# Minibinder variants against a Rhodobacterales response regulator receiver protein

Target, the response regulator receiver protein from Rhodobacterales: MTKVLIVDDSPEDTEMLRRFCSELPSCVIETAASGSEGVARFEKWHADCVLLDYHLADNNGLSVLADLKARDPFVPVIVLSGRGSEELAAATMKAGATRYLTKRGLSLDMLRTAIEASIRWMQHAALSQRK

Starting minibinder: MSEKFREAIEKLKERLEKLEGNGEPILMGEVGGTPELDYVLNGVPFKVLGIPKAKVVNLIFPDKSFSFKVDPDDPESVERVLDKVVEEIKKAAA

Nothing here was measured experimentally; all structures and binding effects are computational predictions.

## Trial 1: E24K

The E24K variant was predicted to bind less avidly than the starting design, which remained the incumbent. Glu24, on the binder's first strand, had formed a salt bridge with target Arg120. With lysine there, no reliable binding pose emerged, plausibly because like charges now faced each other.

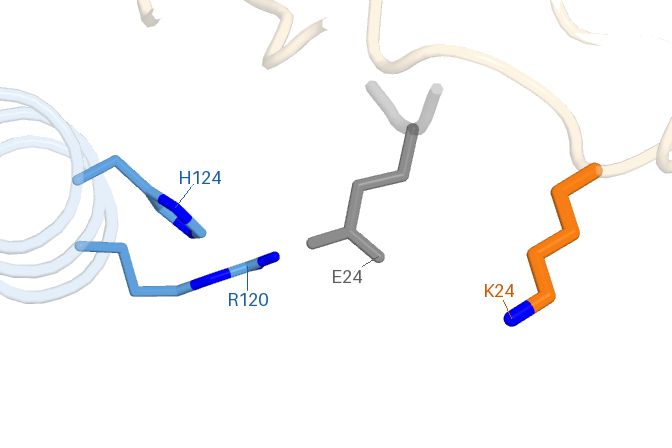
E24K overlaid on the earlier pose, with the old side chain gray, the new one orange, and target Arg120 and His124 blue. Only one of the repeated predictions is pictured each time, with dashes for its possible hydrogen bonds; some don't hold up in repeat predictions, and the text doesn't count them.

## Trial 2: K47T

When K47T was modeled, the complex was stabilized, and the swap was kept. On the binder's third strand, Lys47 had lain against target Met93, Thr98 and Trp121, hydrogen-bonding to the Thr98 backbone. Threonine instead hydrogen-bonded to Trp121, while binder Leu27 gained contact with target Thr113, and binder Thr34 with target Glu86. The shorter side chain may have let the sheet settle closer.

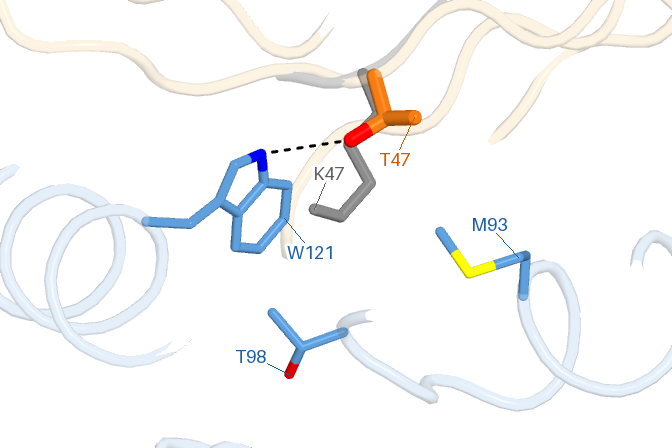
K47T with target Met93, Thr98 and Trp121.

## Trial 3: V40T+T47I

For V40T+T47I, the predicted interface was far worse than the incumbent's. Binder Val40, on the second strand, had rested against target His124, and binder Thr47 had hydrogen-bonded to target Trp121. The variant could not be placed with confidence. One swap added a hydroxyl at a nonpolar contact and the other removed a bonding hydroxyl, so either could have been responsible.

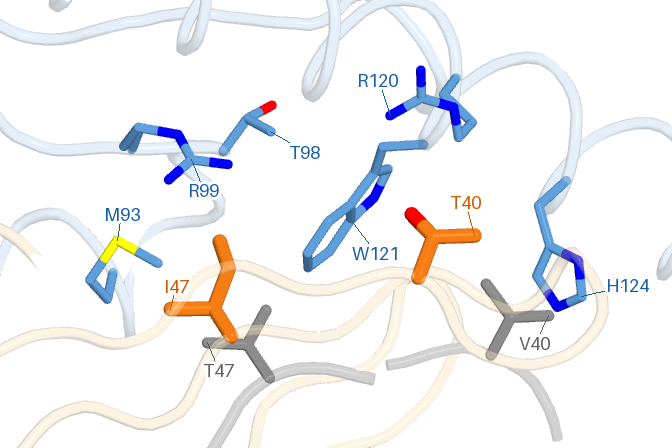
V40T+T47I with target Met93, Thr98, Arg99, Arg120, Trp121 and His124.

## Trial 4: I26S+L27A

Modeling I26S+L27A gave severely impaired binding. On the binder's first strand, Ile26 had nestled against target Ala117, Arg120 and Trp121, and its neighbor Leu27 against target Arg99, Thr113 and Ala117. No dependable pose remained. Shrinking both side chains probably removed too much hydrophobic surface, though their separate shares were unresolved.

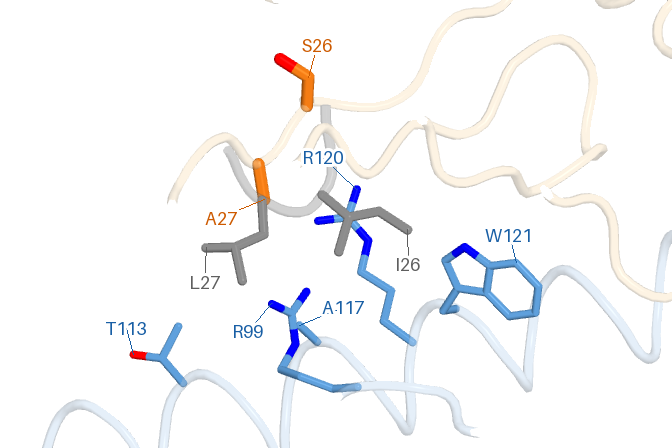
I26S+L27A overlaid on the earlier pose, with target Arg99, Thr113, Ala117, Arg120 and Trp121.

## Trial 5: V56E

Predicted affinity after V56E stood above the incumbent's, and the swap was carried forward. Val56, on the binder's fourth strand, had made no lasting target contact, whereas glutamate just reached target Lys94. Attraction between opposite charges could explain a gain from so light a touch.

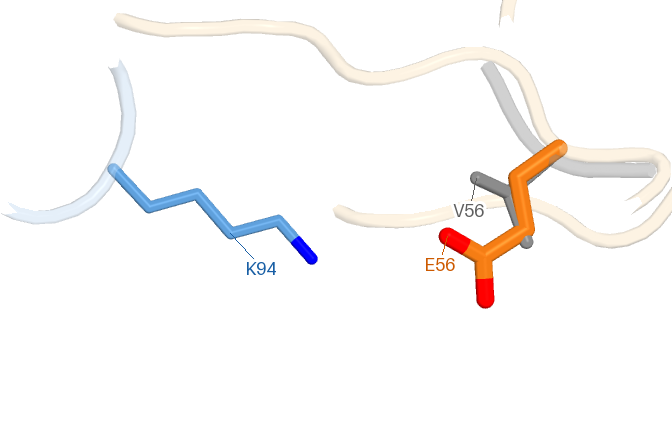
V56E with target Lys94.

## Trial 6: G32V

Against the incumbent, G32V was computed to bind far more strongly, and it took over. Gly32, in a binder loop, had only grazed target Glu86. Valine sat against the target's loop at Gly84 and Ser85, probably filling space that glycine, with no side chain, had left empty.

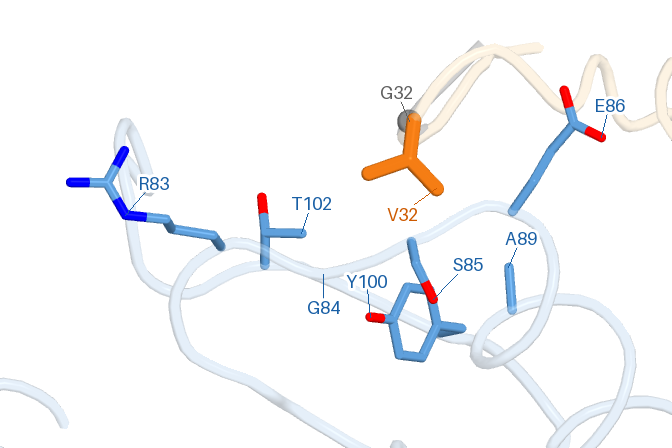
G32V with target Gly84, Ser85, Glu86 and nearby residues.

## Trial 7: P52K

The P52K variant was expected to bind less avidly than the incumbent. Binder Pro52 had leaned on target Glu86 from a loop, and lysine made a backbone hydrogen bond to that residue instead. Binder Val31 lost contact with target Leu101, however, as did binder Thr34 with Glu86. Proline's rigidity may have helped keep this region seated.

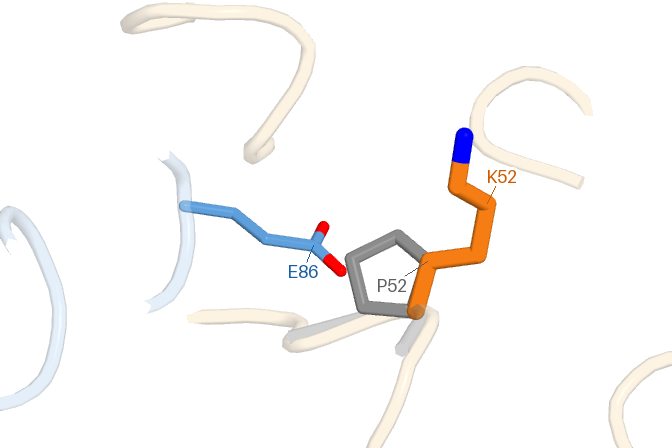
P52K with target Glu86.

## Trial 8: V40S

With V40S, the modeled complex was greatly destabilized relative to the incumbent. Binder Val40 had covered part of target His124, and serine left no credible pose. This single swap suggested that the position needed nonpolar bulk against the histidine ring, consistent with the result for V40T+T47I.

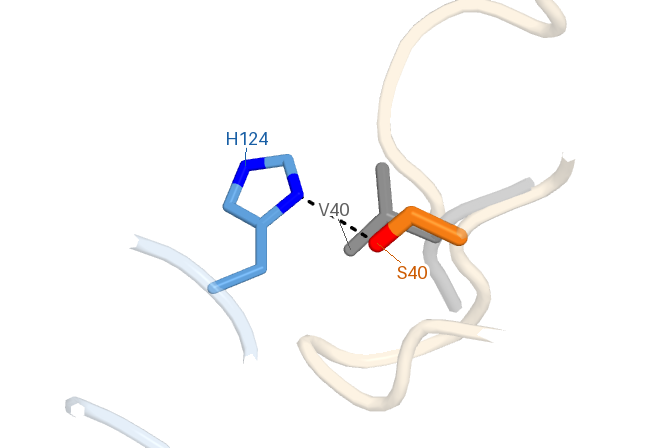
V40S with target His124.

## Trial 9: V32Y

The V32Y interface was predicted to bind worse than the incumbent's. Tyrosine kept the binder valine's contacts with target Gly84 and Ser85, reached target Tyr100 and Thr102, and hydrogen-bonded to Thr102 and the Gly84 backbone. Yet binder Val31 and Thr34 parted from target Leu101 and Glu86, respectively. The large ring may have won its contacts by displacing its neighbors.

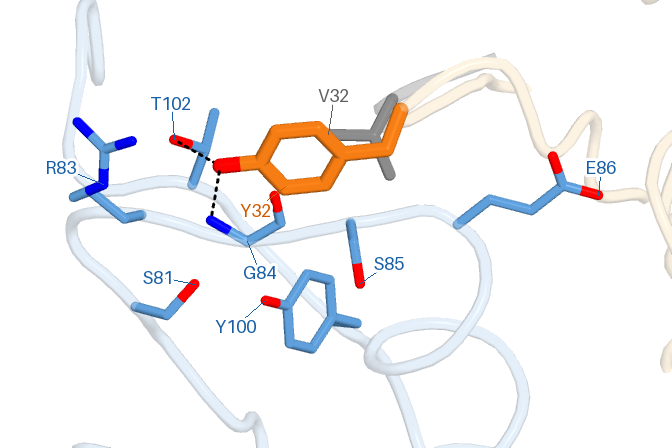
V32Y with target Gly84, Ser85, Tyr100, Thr102 and nearby residues.

## Trial 10: E24K+I51M

The prediction for E24K+I51M was greatly impaired binding. Binder residue 24 lost its salt bridge to target Arg120, while methionine, on the third strand, added target Glu86 to isoleucine's contact with target Ala90. The pose shifted, pulling binder Ile26 off target Ala117, Arg120 and Trp121. New contacts from binder Tyr39, Thr47 and Leu49 did not compensate. E24K had hurt alone, making it a likely contributor, but I51M was never isolated.

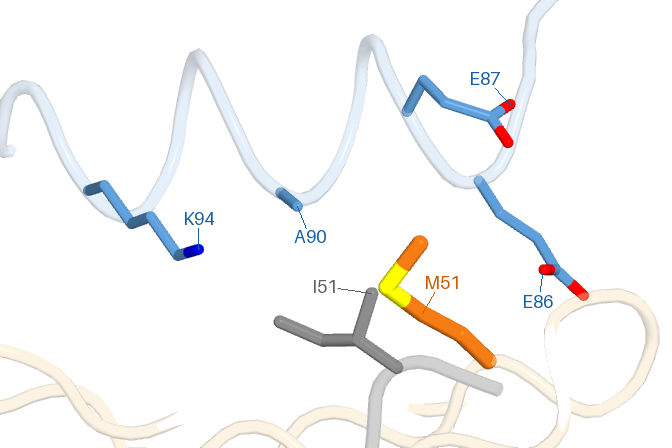
I51M with target Glu86, Glu87, Ala90 and Lys94.

## Trial 11: G43S

Computed affinity after G43S fell below the incumbent's. Either residue in this binder loop only brushed target His124 and Ser128. The losses lay elsewhere: binder Leu27 left target Thr113, binder Val31 left target Leu101, and binder Phe46 lost its backbone hydrogen bond to target Trp121. Glycine may have allowed a turn that positioned the surrounding strands.

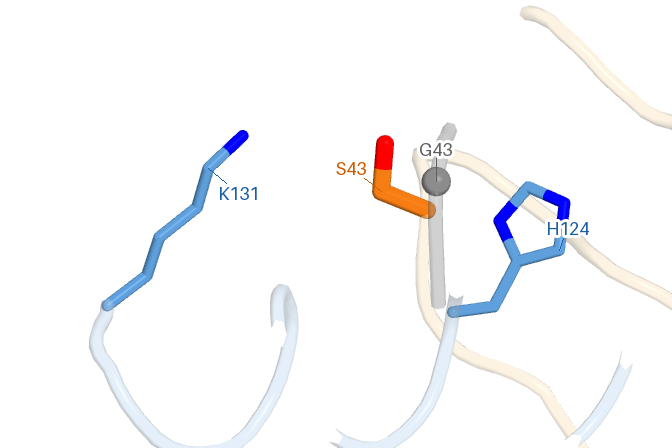
G43S with target His124 and Lys131.

## Trial 12: V44E

Compared with the incumbent, V44E was far weaker in predicted binding. Val44, on the binder's third strand, had made only glancing contact with target Ser128, yet glutamate left no trustworthy pose. That contact did not explain so large a loss; valine's preference for strands may have mattered.

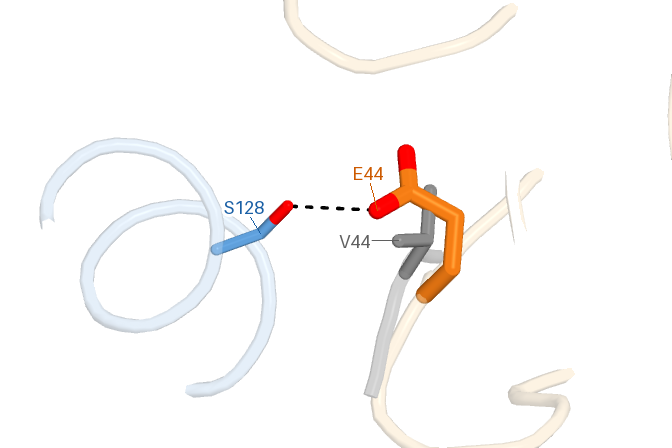
V44E with target Ser128.

## Trial 13: G33K+F46N

The G33K+F46N variant was predicted to bind far less avidly than the incumbent. Binder Gly33, in a loop, had lacked a steady partner, while Phe46, on the third strand, had made a backbone hydrogen bond with target Trp121. The variant's placement was uncertain. Losing glycine's flexibility or phenylalanine's bulk could have disturbed the binder's own fold.

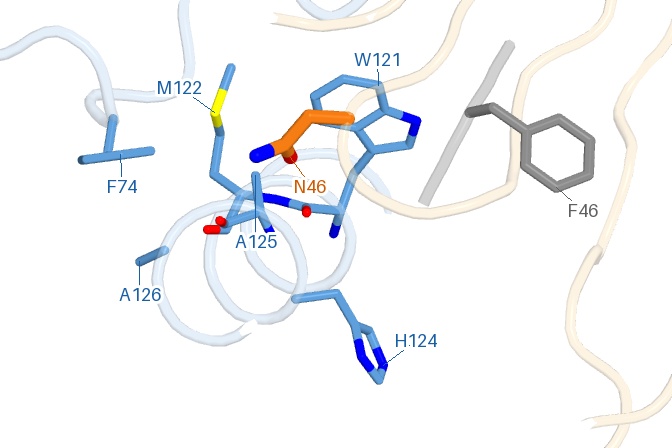
F46N overlaid on the earlier pose, with target Trp121, His124, Ala125 and nearby residues.

## Trial 14: V32I

When V32I was modeled, the complex was less stable than the incumbent's. Isoleucine retained valine's contacts with target Gly84 and Ser85 and added target Thr102. As with tyrosine, binder Val31 lost target Leu101 and binder Thr34 lost target Glu86. Even one extra carbon appeared to be more than this site comfortably held.

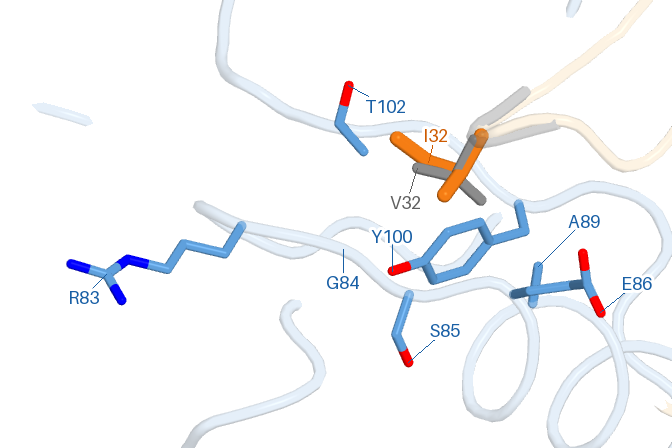
V32I with target Gly84, Ser85, Thr102 and nearby residues.

## Trial 15: T34V+S65Q

For T34V+S65Q, the interface was computed to bind better, and this variant became the incumbent. On the binder's second strand, valine preserved threonine's contact with target Glu86. On the fifth, Ser65 had had no consistent partner, but the longer glutamine hydrogen-bonded to the backbone of target Lys94. Either the added reach or the less polar contact could have helped; neither swap was tried alone.

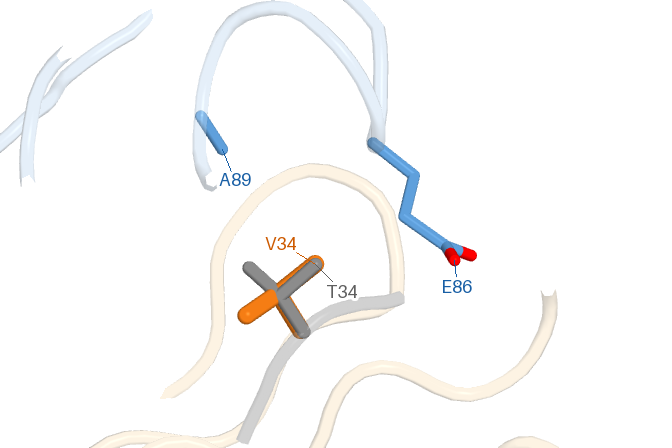
T34V with target Glu86 and Ala89.

## Trial 16: T47Y+K53H

Modeling T47Y+K53H indicated sharply impaired binding. Tyrosine replaced binder Thr47's hydrogen bond to target Trp121 with contacts like the original lysine's, at target Met93, Thr98 and Trp121. In a binder loop, histidine gained a further hydrogen bond to target Glu86 but gave up Lys53's salt bridge to target Glu87. Binder Val31 and Asp38 also lost target Leu101 and Trp121, respectively. Crowding, lost charge or both may have been responsible.

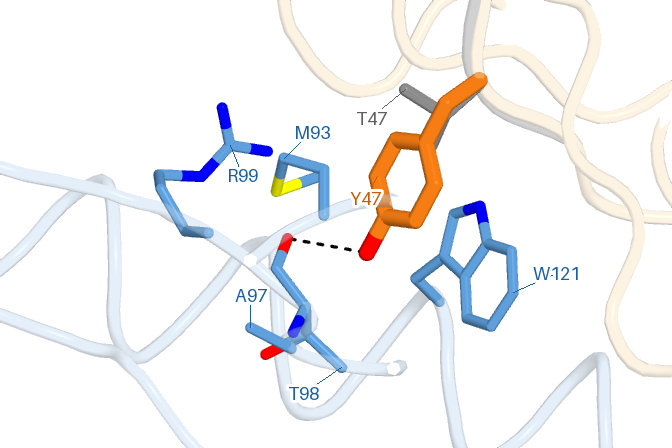
T47Y with target Met93, Ala97, Thr98, Arg99 and Trp121.

## Trial 17: E30M+E56F

Predicted affinity after E30M+E56F stood far below the incumbent's. Binder residue 30, on the first strand, had no persistent target contact before or after. Binder Glu56 had by now formed a salt bridge with target Lys94, whereas phenylalanine found no steady partner. Losing that pairing probably contributed, although an effect of E30M could not be excluded.

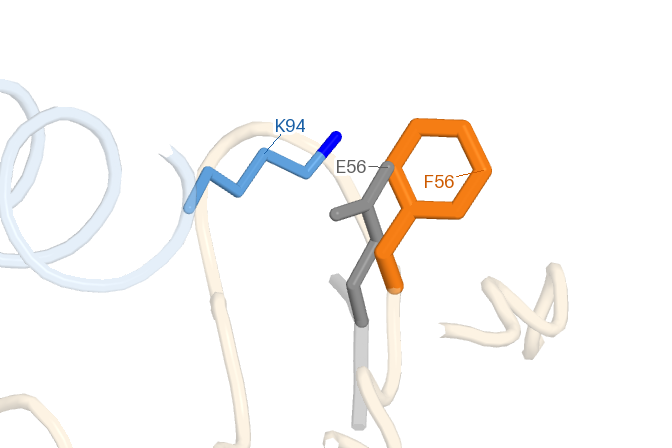
E56F with target Lys94.

## Trial 18: F46W

Against the incumbent, F46W was modeled as a far weaker binder. Both residues made the backbone hydrogen bond to target Trp121, so the contacts did not explain the drop. The larger ring may have fitted poorly within the binder itself.

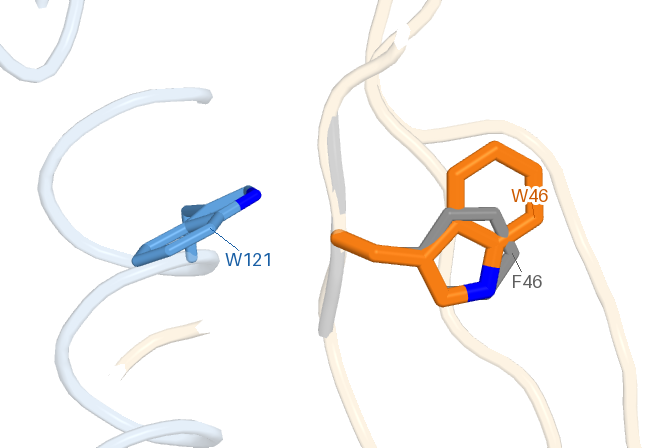
F46W with target Trp121.

## K47T+V56E+G32V+T34V+S65Q

The best design overall came from trial 15. It had a confidently modeled interface and was predicted to bind far better than the start.

Final sequence: MSEKFREAIEKLKERLEKLEGNGEPILMGEVVGVPELDYVLNGVPFTVLGIPKAKEVNLIFPDKQFSFKVDPDDPESVERVLDKVVEEIKKAAA

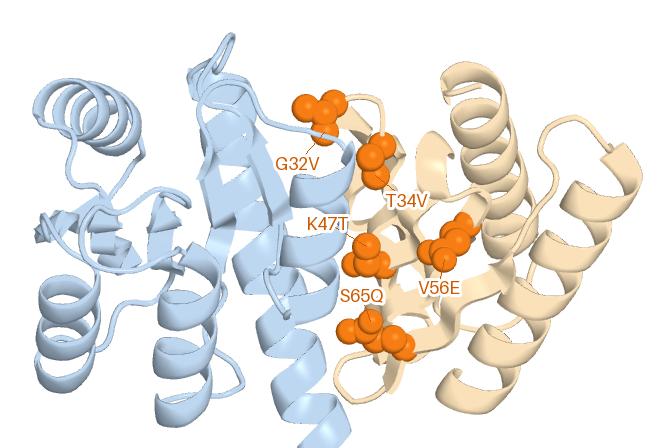
The final complex, with the target pale blue, the binder pale orange and side chains that differ from the start as orange spheres.

## What this target wants from a binder

The predictions favored a sheet with a largely nonpolar face: binder Ile26 and Leu27 against target Ala117 and its surroundings, and binder Val40 against target His124. Binder Pro45 and Pro62 against target Trp121, and binder Leu49 and Ile51 against target Met93 and Ala90, extended that face but were not tested individually. Size appeared to matter: valine did best at binder position 32, and a small, hydrogen-bonding threonine at 47.

Around this face, the predictions favored complementary charges, pairing binder Glu24 with target Arg120 and binder Glu56 with target Lys94. Binder Glu36 and Asp38 also paired with target Arg99, and binder Lys53 with target Glu87, though their separate value was untested. Binder Val34 and Gln65 were favored as a pair.

The predictions argued against lysine at binder position 24, serine at 40, and either glycine or residues larger than valine at 32. They also disfavored shrinking Ile26 and Leu27 together, and the swaps tried at binder Gly43, Val44, Phe46 and Pro52, which may support the binder's shape. Extra contacts at one position tended not to pay when established ones were lost elsewhere.